The starting design is a nanobody modelled against the malonate decarboxylase acyl carrier protein from Lentisphaerota. Structures and binding outcomes here are all computed predictions, with nothing measured at the bench.

Target sequence: MEHLEYEFREAGGETKARQSYVLTGVVASGNLEVLMQPKNLEGGCRFVIDTAAKGFAASWQAVLMDFMARFRPANLLVEINDHAASPAVVSLRLDQAYELLTGK

Starting nanobody: QVQLQESGGGLVQAGGSLRLSCAASGSTFNIRAMGWYRQAPGKQRELVAVIGRALTLYADSVKGRFTISRDNAKNTVYLQMDSLRPEDTAVYYCNAREEGSIDGQYWGQGTQVTVSS

Co-folded model of the target and the binder:
Amino acid sequence: MEHLEYEFREAGGETKARQSYVLTGVVASGNLEVLMQPKNLEGGCRFVIDTAAKGFAASWQAVLMDFMARFRPANLLVEINDHAASPAVVSLRLDQAYELLTGK
Amino acid sequence: QVQLQESGGGLVQAGGSLRLSCAASGSTFNIRAMGWYRQAPGKQRELVAVIGRALTLYADSVKGRFTISRDNAKNTVYLQMDSLRPEDTAVYYCNAREEGSIDGQYWGQGTQVTVSS
């Protein structure tokens, strides 16, 4: 497993969580489990990733930047257990988790 | 529906250990996460620990002292509580959630944990 961490700060972002955490997804090849929770990060967001696919740090950054641009979240801690999911599957799981967390 | 049965609470001296168990029965197929919350007198109920398929979550106040684990064959989660402190005194509630839904939550009746100094 490769361990990756990313931190982002988005001016004017906001997250209105309905729940204290969301845990969704699966532990299977080509998929991921996502744990998403509100956390006081002074407006920032932090992603902590354990992935079975080594060497994709740039792809992870691109997928996470896209998520940040689309939702503009704030004060969000996201943990991921990944088994070589494609960028599209990662985005879908992140969107699903955020929608569940916020009730959108 | 889902019923949750807790066990393992009691009185223990500070520095001691307890192990809580929560057995789930009924229609458990859609349960995504199980865990523990606690409520001390005069305080709001707070999250203690949660376990999914691979990921776990711990409250900062218990990290390094408490361990959540799961036996899928028995539909049971455990909370091993080590290095207990008087501040851990509370009613501990087992919780089970269907995929993050508020309406799909189930609660146990609670078990008292009392940590004396």

Residues are numbered sequentially along each chain, without an antibody numbering scheme. The binder's CDR2 lies against the target's strands: Arg53, Ala54 and Leu55 hydrogen-bond through their backbones to target Glu33, and Leu55 nestles among target Glu33, Val34, Leu35, Glu79, Ile80 and Asn81. Binder Leu47, Val50, Leu57 and Arg97 gather around the target's Tyr21, while framework Asp60 forms a salt bridge with target Lys39. Each mutant is made from the incumbent, the best design so far, and compared with it.

## Mutant 1: positions 57 and 101

With leucine 57 to phenylalanine and serine 101 to glutamine, predicted binding is weaker. Leu57 rests on target Tyr21 and Leu35; the phenylalanine keeps Leu35 but trades Tyr21 for Gln37. Binder position 101 makes no lasting contact in either form, so a poorly fitting ring at 57 is the likelier cause.

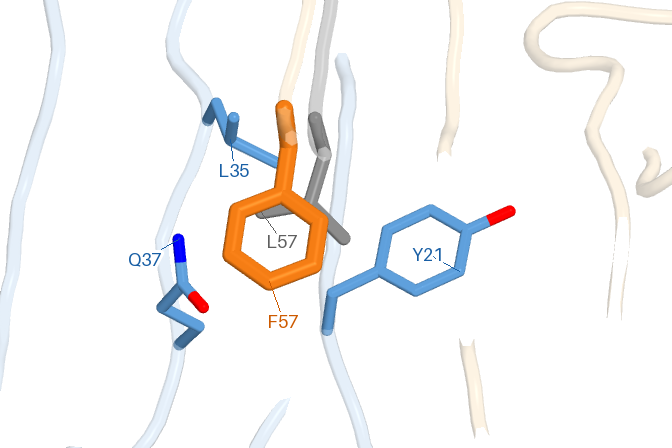
Leucine 57 to phenylalanine, with the old side chain gray, the new one orange, and target Tyr21, Leu35 and Gln37 blue. Dashes in these pictures mark polar contacts in a single prediction; the text counts only contacts that most of the models share.

## Mutant 2: positions 50 and 101

Valine 50 to histidine, with serine 101 to threonine, scores far below the incumbent. Val50 lies against target Tyr21, where a larger, polar ring may be hard to accommodate. The mutant cannot be placed reliably, so this is an inference from the old contact.

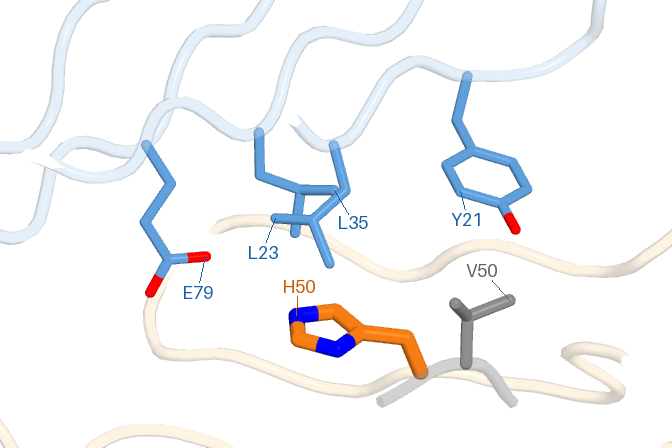
Valine 50 to histidine, with target Tyr21, Leu23, Leu35 and Glu79.

## Mutant 3: positions 102 and 103

Isoleucine 102 to valine and aspartate 103 to glutamate are together predicted to be beneficial. Ile102 leans on target Gln19, whereas the smaller valine only brushes Gln19 and target Leu100. Binder position 103, previously without a stable contact, now hydrogen-bonds through its backbone to Gln19, which may reflect a better-seated CDR3. Both edits pass into the new incumbent.

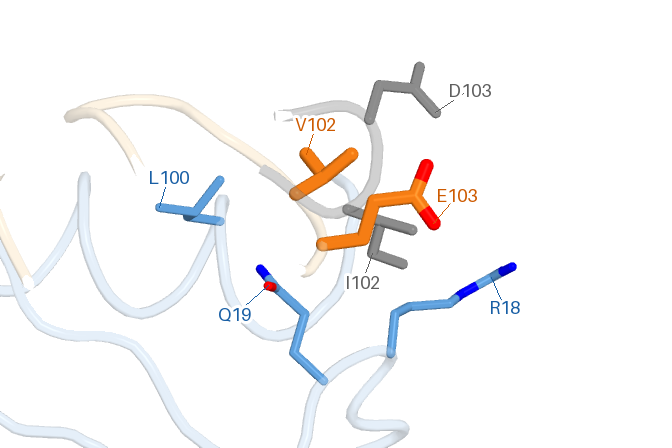
Isoleucine 102 to valine and aspartate 103 to glutamate, with target Arg18, Gln19 and Leu100.

## Mutant 4: positions 56 and 57

Threonine 56 to valine plus leucine 57 to isoleucine gives weaker predicted binding. Binder residue 56 still grazes target Leu35 and Glu79, and residue 57 still meets target Tyr21, Leu35 and Gln37. The unchanged contacts do not explain the decline.

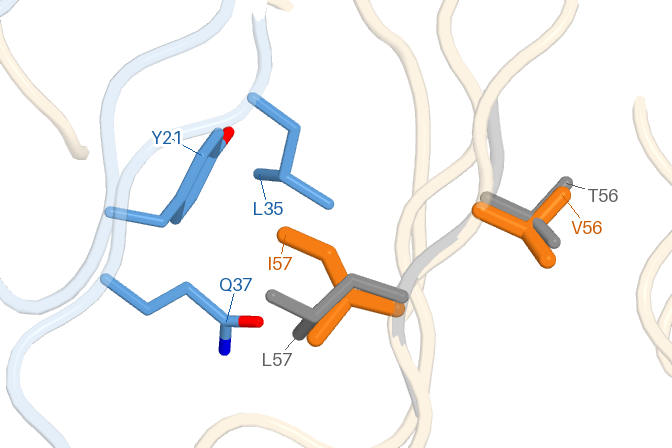
Leucine 57 to isoleucine and threonine 56 to valine, with target Tyr21, Leu35 and Gln37.

## Mutant 5: positions 32 and 101

After arginine 32 to asparagine and serine 101 to threonine, predicted binding is stronger. The incumbent's Arg32 only skims target Leu23, Gly25 and Val26, whereas the short amide of asparagine hydrogen-bonds to the Leu23 backbone. Binder Thr101 makes just a light contact with target Leu100.

Elsewhere, binder Arg97 swaps a hydrogen bond to target Gln19 for one to Tyr21, Glu99 loses its bond to target Thr24, and Ala33 eases off target Leu23. The new bonds plausibly outweigh the losses, though neither edit can be credited alone. Both are carried forward.

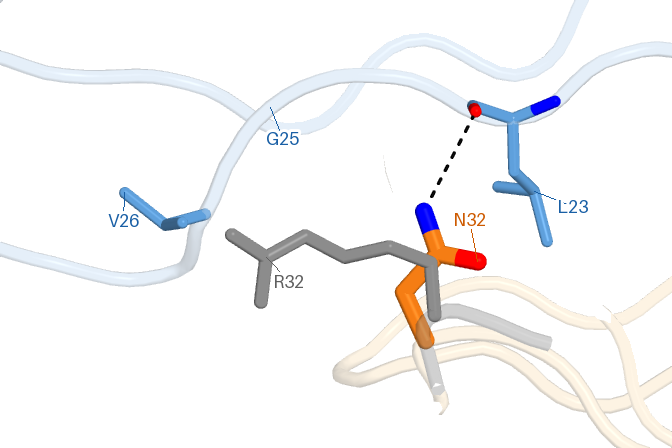
Arginine 32 to asparagine, with target Leu23, Gly25 and Val26.

## Mutant 6: positions 29 and 53

Phenylalanine 29 to serine with arginine 53 to alanine is predicted to be neutral. Binder position 29 has no consistent contact either way. Ala53 rests on target Val27 instead of Glu33 but preserves the backbone hydrogen bond to Glu33, suggesting that the main chain matters more here than the positive charge. The incumbent stays.

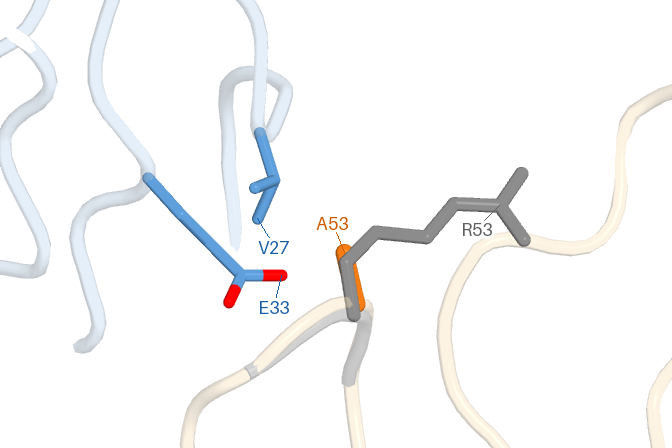
Arginine 53 to alanine, with target Val27 and Glu33.

## Mutant 7: positions 52 and 99

Predicted binding is much weaker with glycine 52 to alanine and glutamate 99 to tryptophan, and no dependable pose emerges. Gly52 sits just within reach of target Leu23 and Glu33, so even a methyl group might crowd CDR2. Glu99 has no persistent contact to lose, but tryptophan's bulk could also interfere.

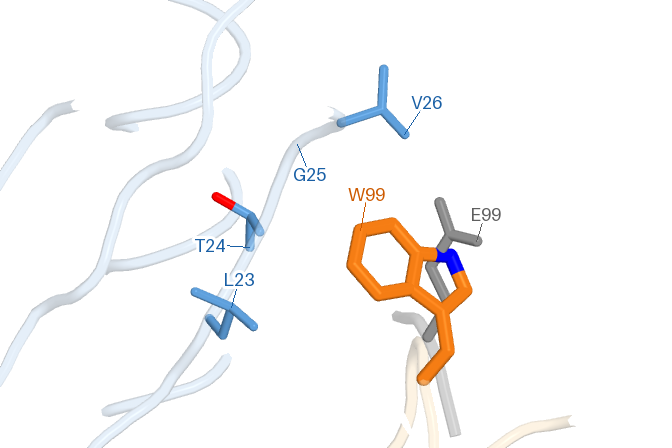
Glutamate 99 to tryptophan, with target Leu23, Thr24, Gly25 and Val26.

## Mutant 8: positions 33 and 50

Alanine 33 to methionine and valine 50 to alanine are predicted to be strongly deleterious as a pair. In the incumbent, binder Ala33 lightly touches target Tyr21 and Leu23, and Val50 supports Tyr21. Methionine may overfill one space while alanine leaves a gap in the other, but the mutant's placement is too uncertain to tell.

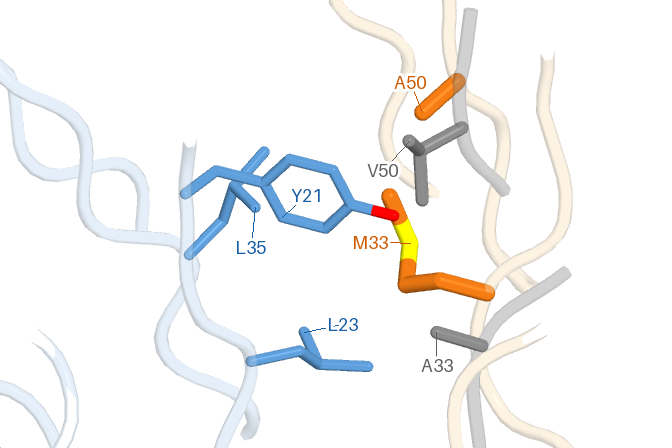
Alanine 33 to methionine and valine 50 to alanine, with target Tyr21, Leu23 and Leu35.

## Mutant 9: positions 54 and 55

The mutant combining alanine 54 to leucine and leucine 55 to aspartate scores far below the incumbent and has no trustworthy pose. Aspartate replaces a well-enclosed hydrophobic side chain with a negative charge near target Glu33 and Glu79, probably incurring both repulsion and the cost of shedding water. Binder Leu54 may also crowd target Asn81, which the alanine contacts.

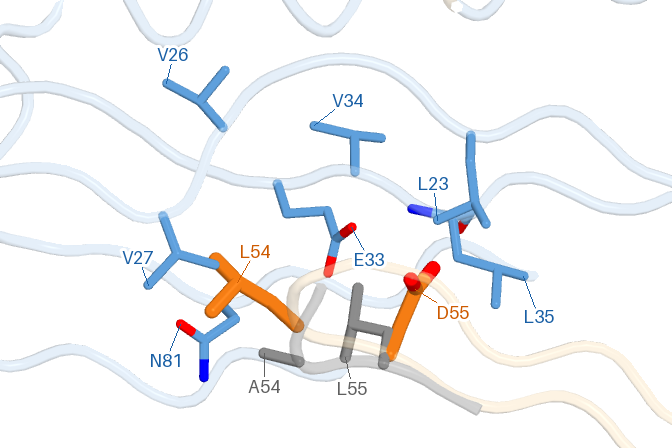
Leucine 55 to aspartate and alanine 54 to leucine, laid onto the incumbent's pose, with target Leu23, Val26, Val27, Glu33, Val34, Leu35 and Asn81.

## Mutant 10: positions 53 and 57

Arginine 53 to phenylalanine together with leucine 57 to phenylalanine makes predicted binding much weaker. Phe53 retains the backbone bond to target Glu33 and adds contacts with target Val26 and Val27. Phe57, however, leaves target Tyr21 and Leu35, keeping only Gln37. As in mutant 1, the ring at 57 loses Tyr21, and the extra packing at 53 does not appear to compensate.

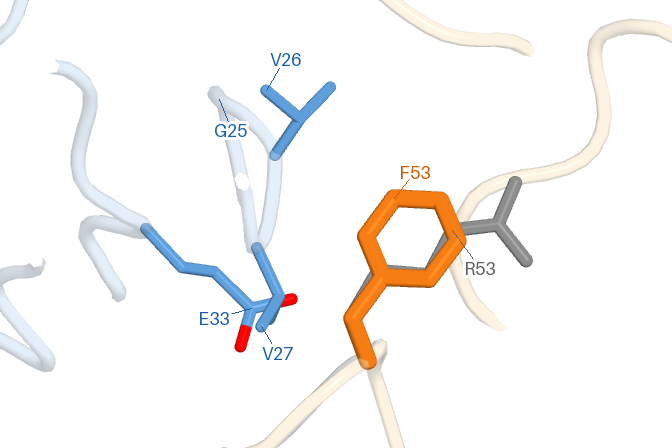
Arginine 53 to phenylalanine, with target Gly25, Val26, Val27 and Glu33.

## Mutant 11: positions 33 and 97

Alanine 33 to asparagine with arginine 97 to tyrosine is predicted to be highly deleterious. Binder Asn33 gains a hydrogen bond to the backbone of target Leu23, but Asn32 loses its own. Arg97 both lies against target Tyr21 and hydrogen-bonds to it, backbone included, whereas tyrosine merely grazes Tyr21 and Leu23. A new salt bridge from binder Glu99 to target Arg93 seems insufficient to repay that loss.

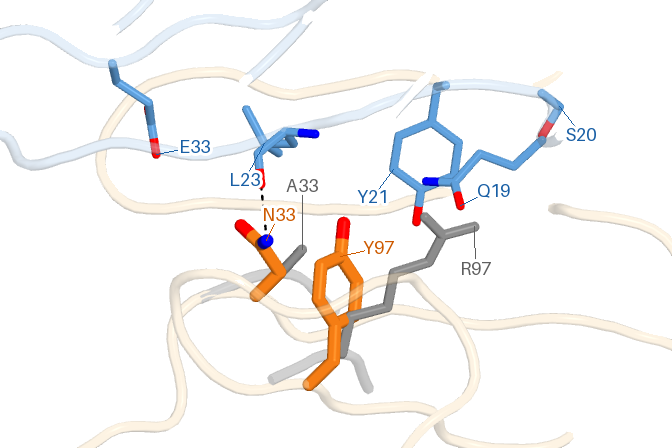
Arginine 97 to tyrosine and alanine 33 to asparagine, with target Gln19, Ser20, Tyr21, Leu23 and Glu33.

## Mutant 12: positions 55 and 97

With leucine 55 to methionine and arginine 97 to threonine, the design scores far below the incumbent. Methionine keeps most of leucine's neighbors, losing target Val34. The short threonine hardly reaches target Tyr21 and forms no hydrogen bond to it, probably the greater cost. The salt bridge from binder Asp60 to target Lys39 also disappears, while binder Glu103 gains bonds to target Gln19 and Ser20.

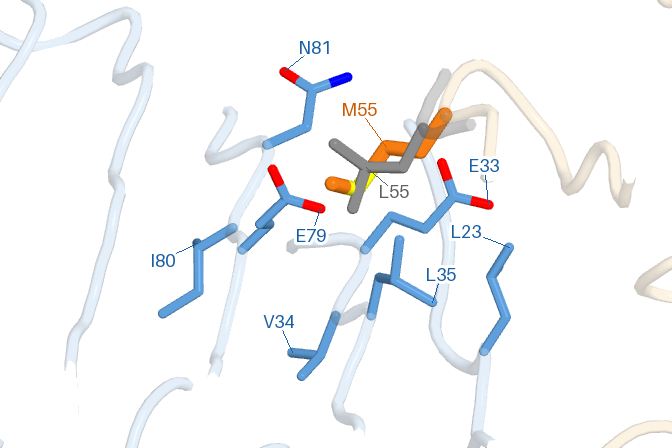
Leucine 55 to methionine, with target Leu23, Glu33, Val34, Leu35, Glu79, Ile80 and Asn81.

## Mutant 13: positions 57 and 97

Predicted binding is weaker for leucine 57 to isoleucine with arginine 97 to lysine. Ile57 again keeps leucine's partners. Lysine retains packing and the bond to the backbone of target Tyr21, but exchanges the other Tyr21 bond for one to target Gln19, and binder Asp60 loses its salt bridge. Lysine's amine may only partly replace arginine's broad guanidinium group, although isoleucine could share the blame.

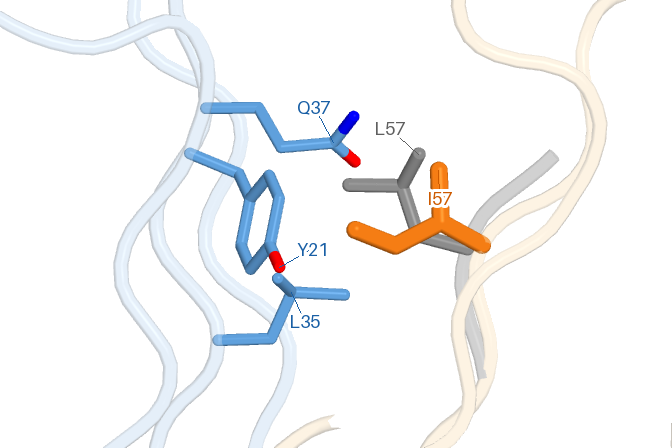
Leucine 57 to isoleucine, with target Tyr21, Leu35 and Gln37.

## Mutant 14: positions 52 and 55

Glycine 52 to glutamine and leucine 55 to glutamate leave predicted binding far weaker, with no settled pose. As in mutant 9, an acid replaces the leucine beside target Glu33 and Glu79. As in mutant 7, a side chain appears where glycine approaches target Leu23 and Glu33. Either could disrupt CDR2.

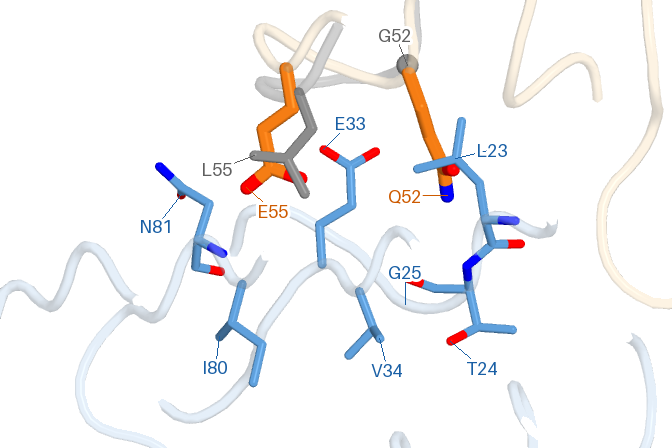
Leucine 55 to glutamate and glycine 52 to glutamine, laid onto the incumbent's pose, with target Leu23, Thr24, Gly25, Glu33, Val34, Ile80 and Asn81.

## Mutant 15: positions 50 and 100

Valine 50 to tryptophan, paired with glycine 100 to lysine, scores far below the incumbent, and its position on the target is uncertain. Tryptophan is probably too large for valine's place against target Tyr21. Binder Gly100 only brushes target Leu100, but replacing it could also alter the shape of CDR3.

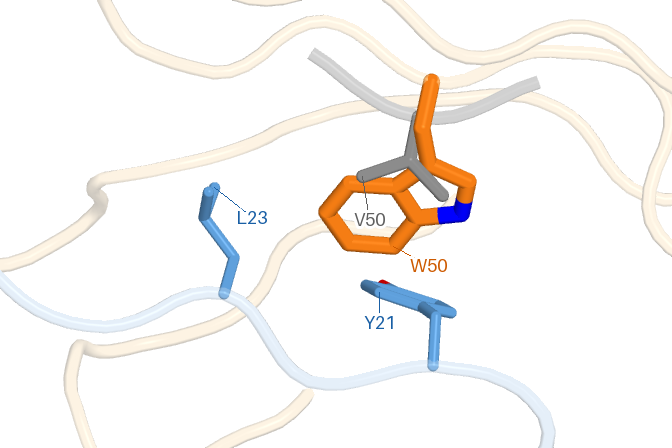
Valine 50 to tryptophan, with target Tyr21 and Leu23.

## Mutant 16: positions 97 and 100

Arginine 97 to glutamine and glycine 100 to aspartate are jointly predicted to be deleterious. Although glutamine can donate hydrogen bonds, it is shorter than arginine and here only skims target Tyr21 and Leu23. Binder Asp100 loses glycine's faint contact with target Leu100. The looser hold on Tyr21 is the more plausible cause.

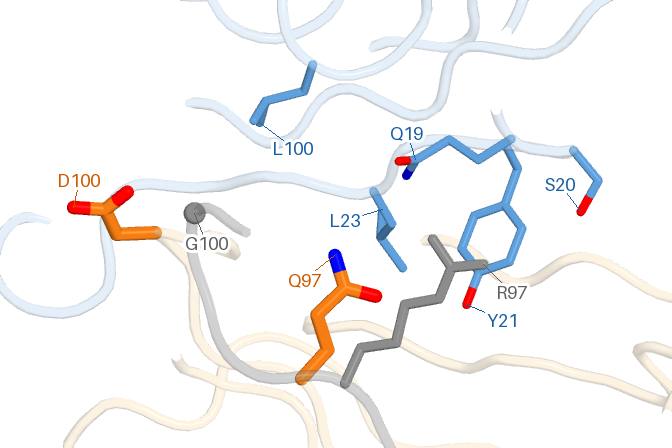
Arginine 97 to glutamine and glycine 100 to aspartate, with target Gln19, Ser20, Tyr21, Leu23 and Leu100.

## Mutant 17: positions 50 and 97

For valine 50 to leucine with arginine 97 to glycine, predicted binding is much weaker. Leu50 keeps target Tyr21 and also reaches Leu23, so a modestly larger aliphatic group seems to fit. Gly97 has no side chain and loses all of arginine's contacts with Tyr21, which likely dominates, despite a renewed bond from binder Glu99 to target Thr24.

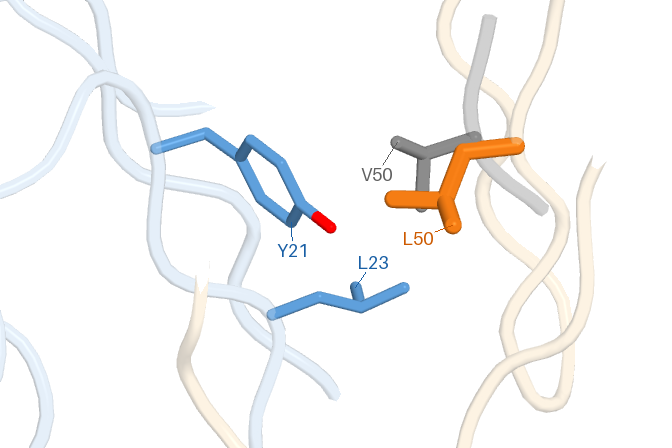
Valine 50 to leucine, with target Tyr21 and Leu23.

## The resulting design

The best design overall is mutant 5, which scores above the start and has a confidently modelled interface. It carries arginine 32 to asparagine, serine 101 to threonine, isoleucine 102 to valine and aspartate 103 to glutamate.

Final nanobody: QVQLQESGGGLVQAGGSLRLSCAASGSTFNINAMGWYRQAPGKQRELVAVIGRALTLYADSVKGRFTISRDNAKNTVYLQMDSLRPEDTAVYYCNAREEGTVEGQYWGQGTQVTVSS

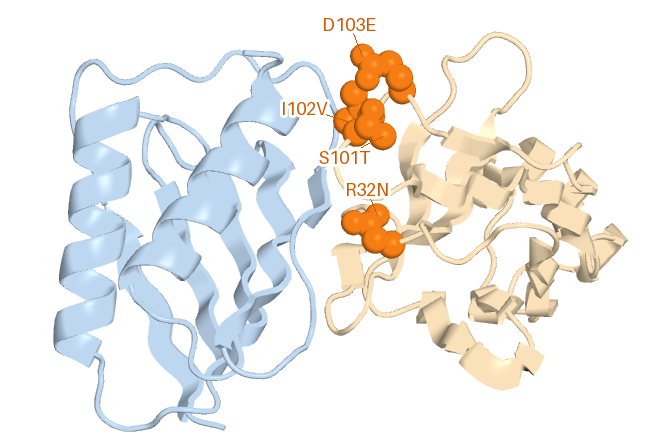
The whole final complex, with the target pale blue, the binder pale orange, and side chains that differ from the start as orange spheres.

## What this target asks of a binder

Because every mutant pairs edits, preferences at single positions remain inferences. The predictions favor surrounding target Tyr21 with aliphatic side chains at binder positions 47, 50 and 57, and with arginine at 97 for both packing and hydrogen bonds. Every mutant replacing Arg97, Val50 or Leu57 scores below its incumbent.

Along the target's strands, they favor CDR2 backbone bonds to Glu33, with glycine at binder position 52, a small residue at 54 and leucine at 55; position 53 tolerates alanine. Around the edges, the favored design has Asn32 bonding to the backbone of target Leu23, Val102 against target Gln19, and Asp60 paired with target Lys39, although binder Lys63 places a like charge nearby.

The predictions argue against acids at binder position 55, rings at 50 or 57, added bulk at 33 or 52, and peripheral contacts gained at the expense of the hold on target Tyr21.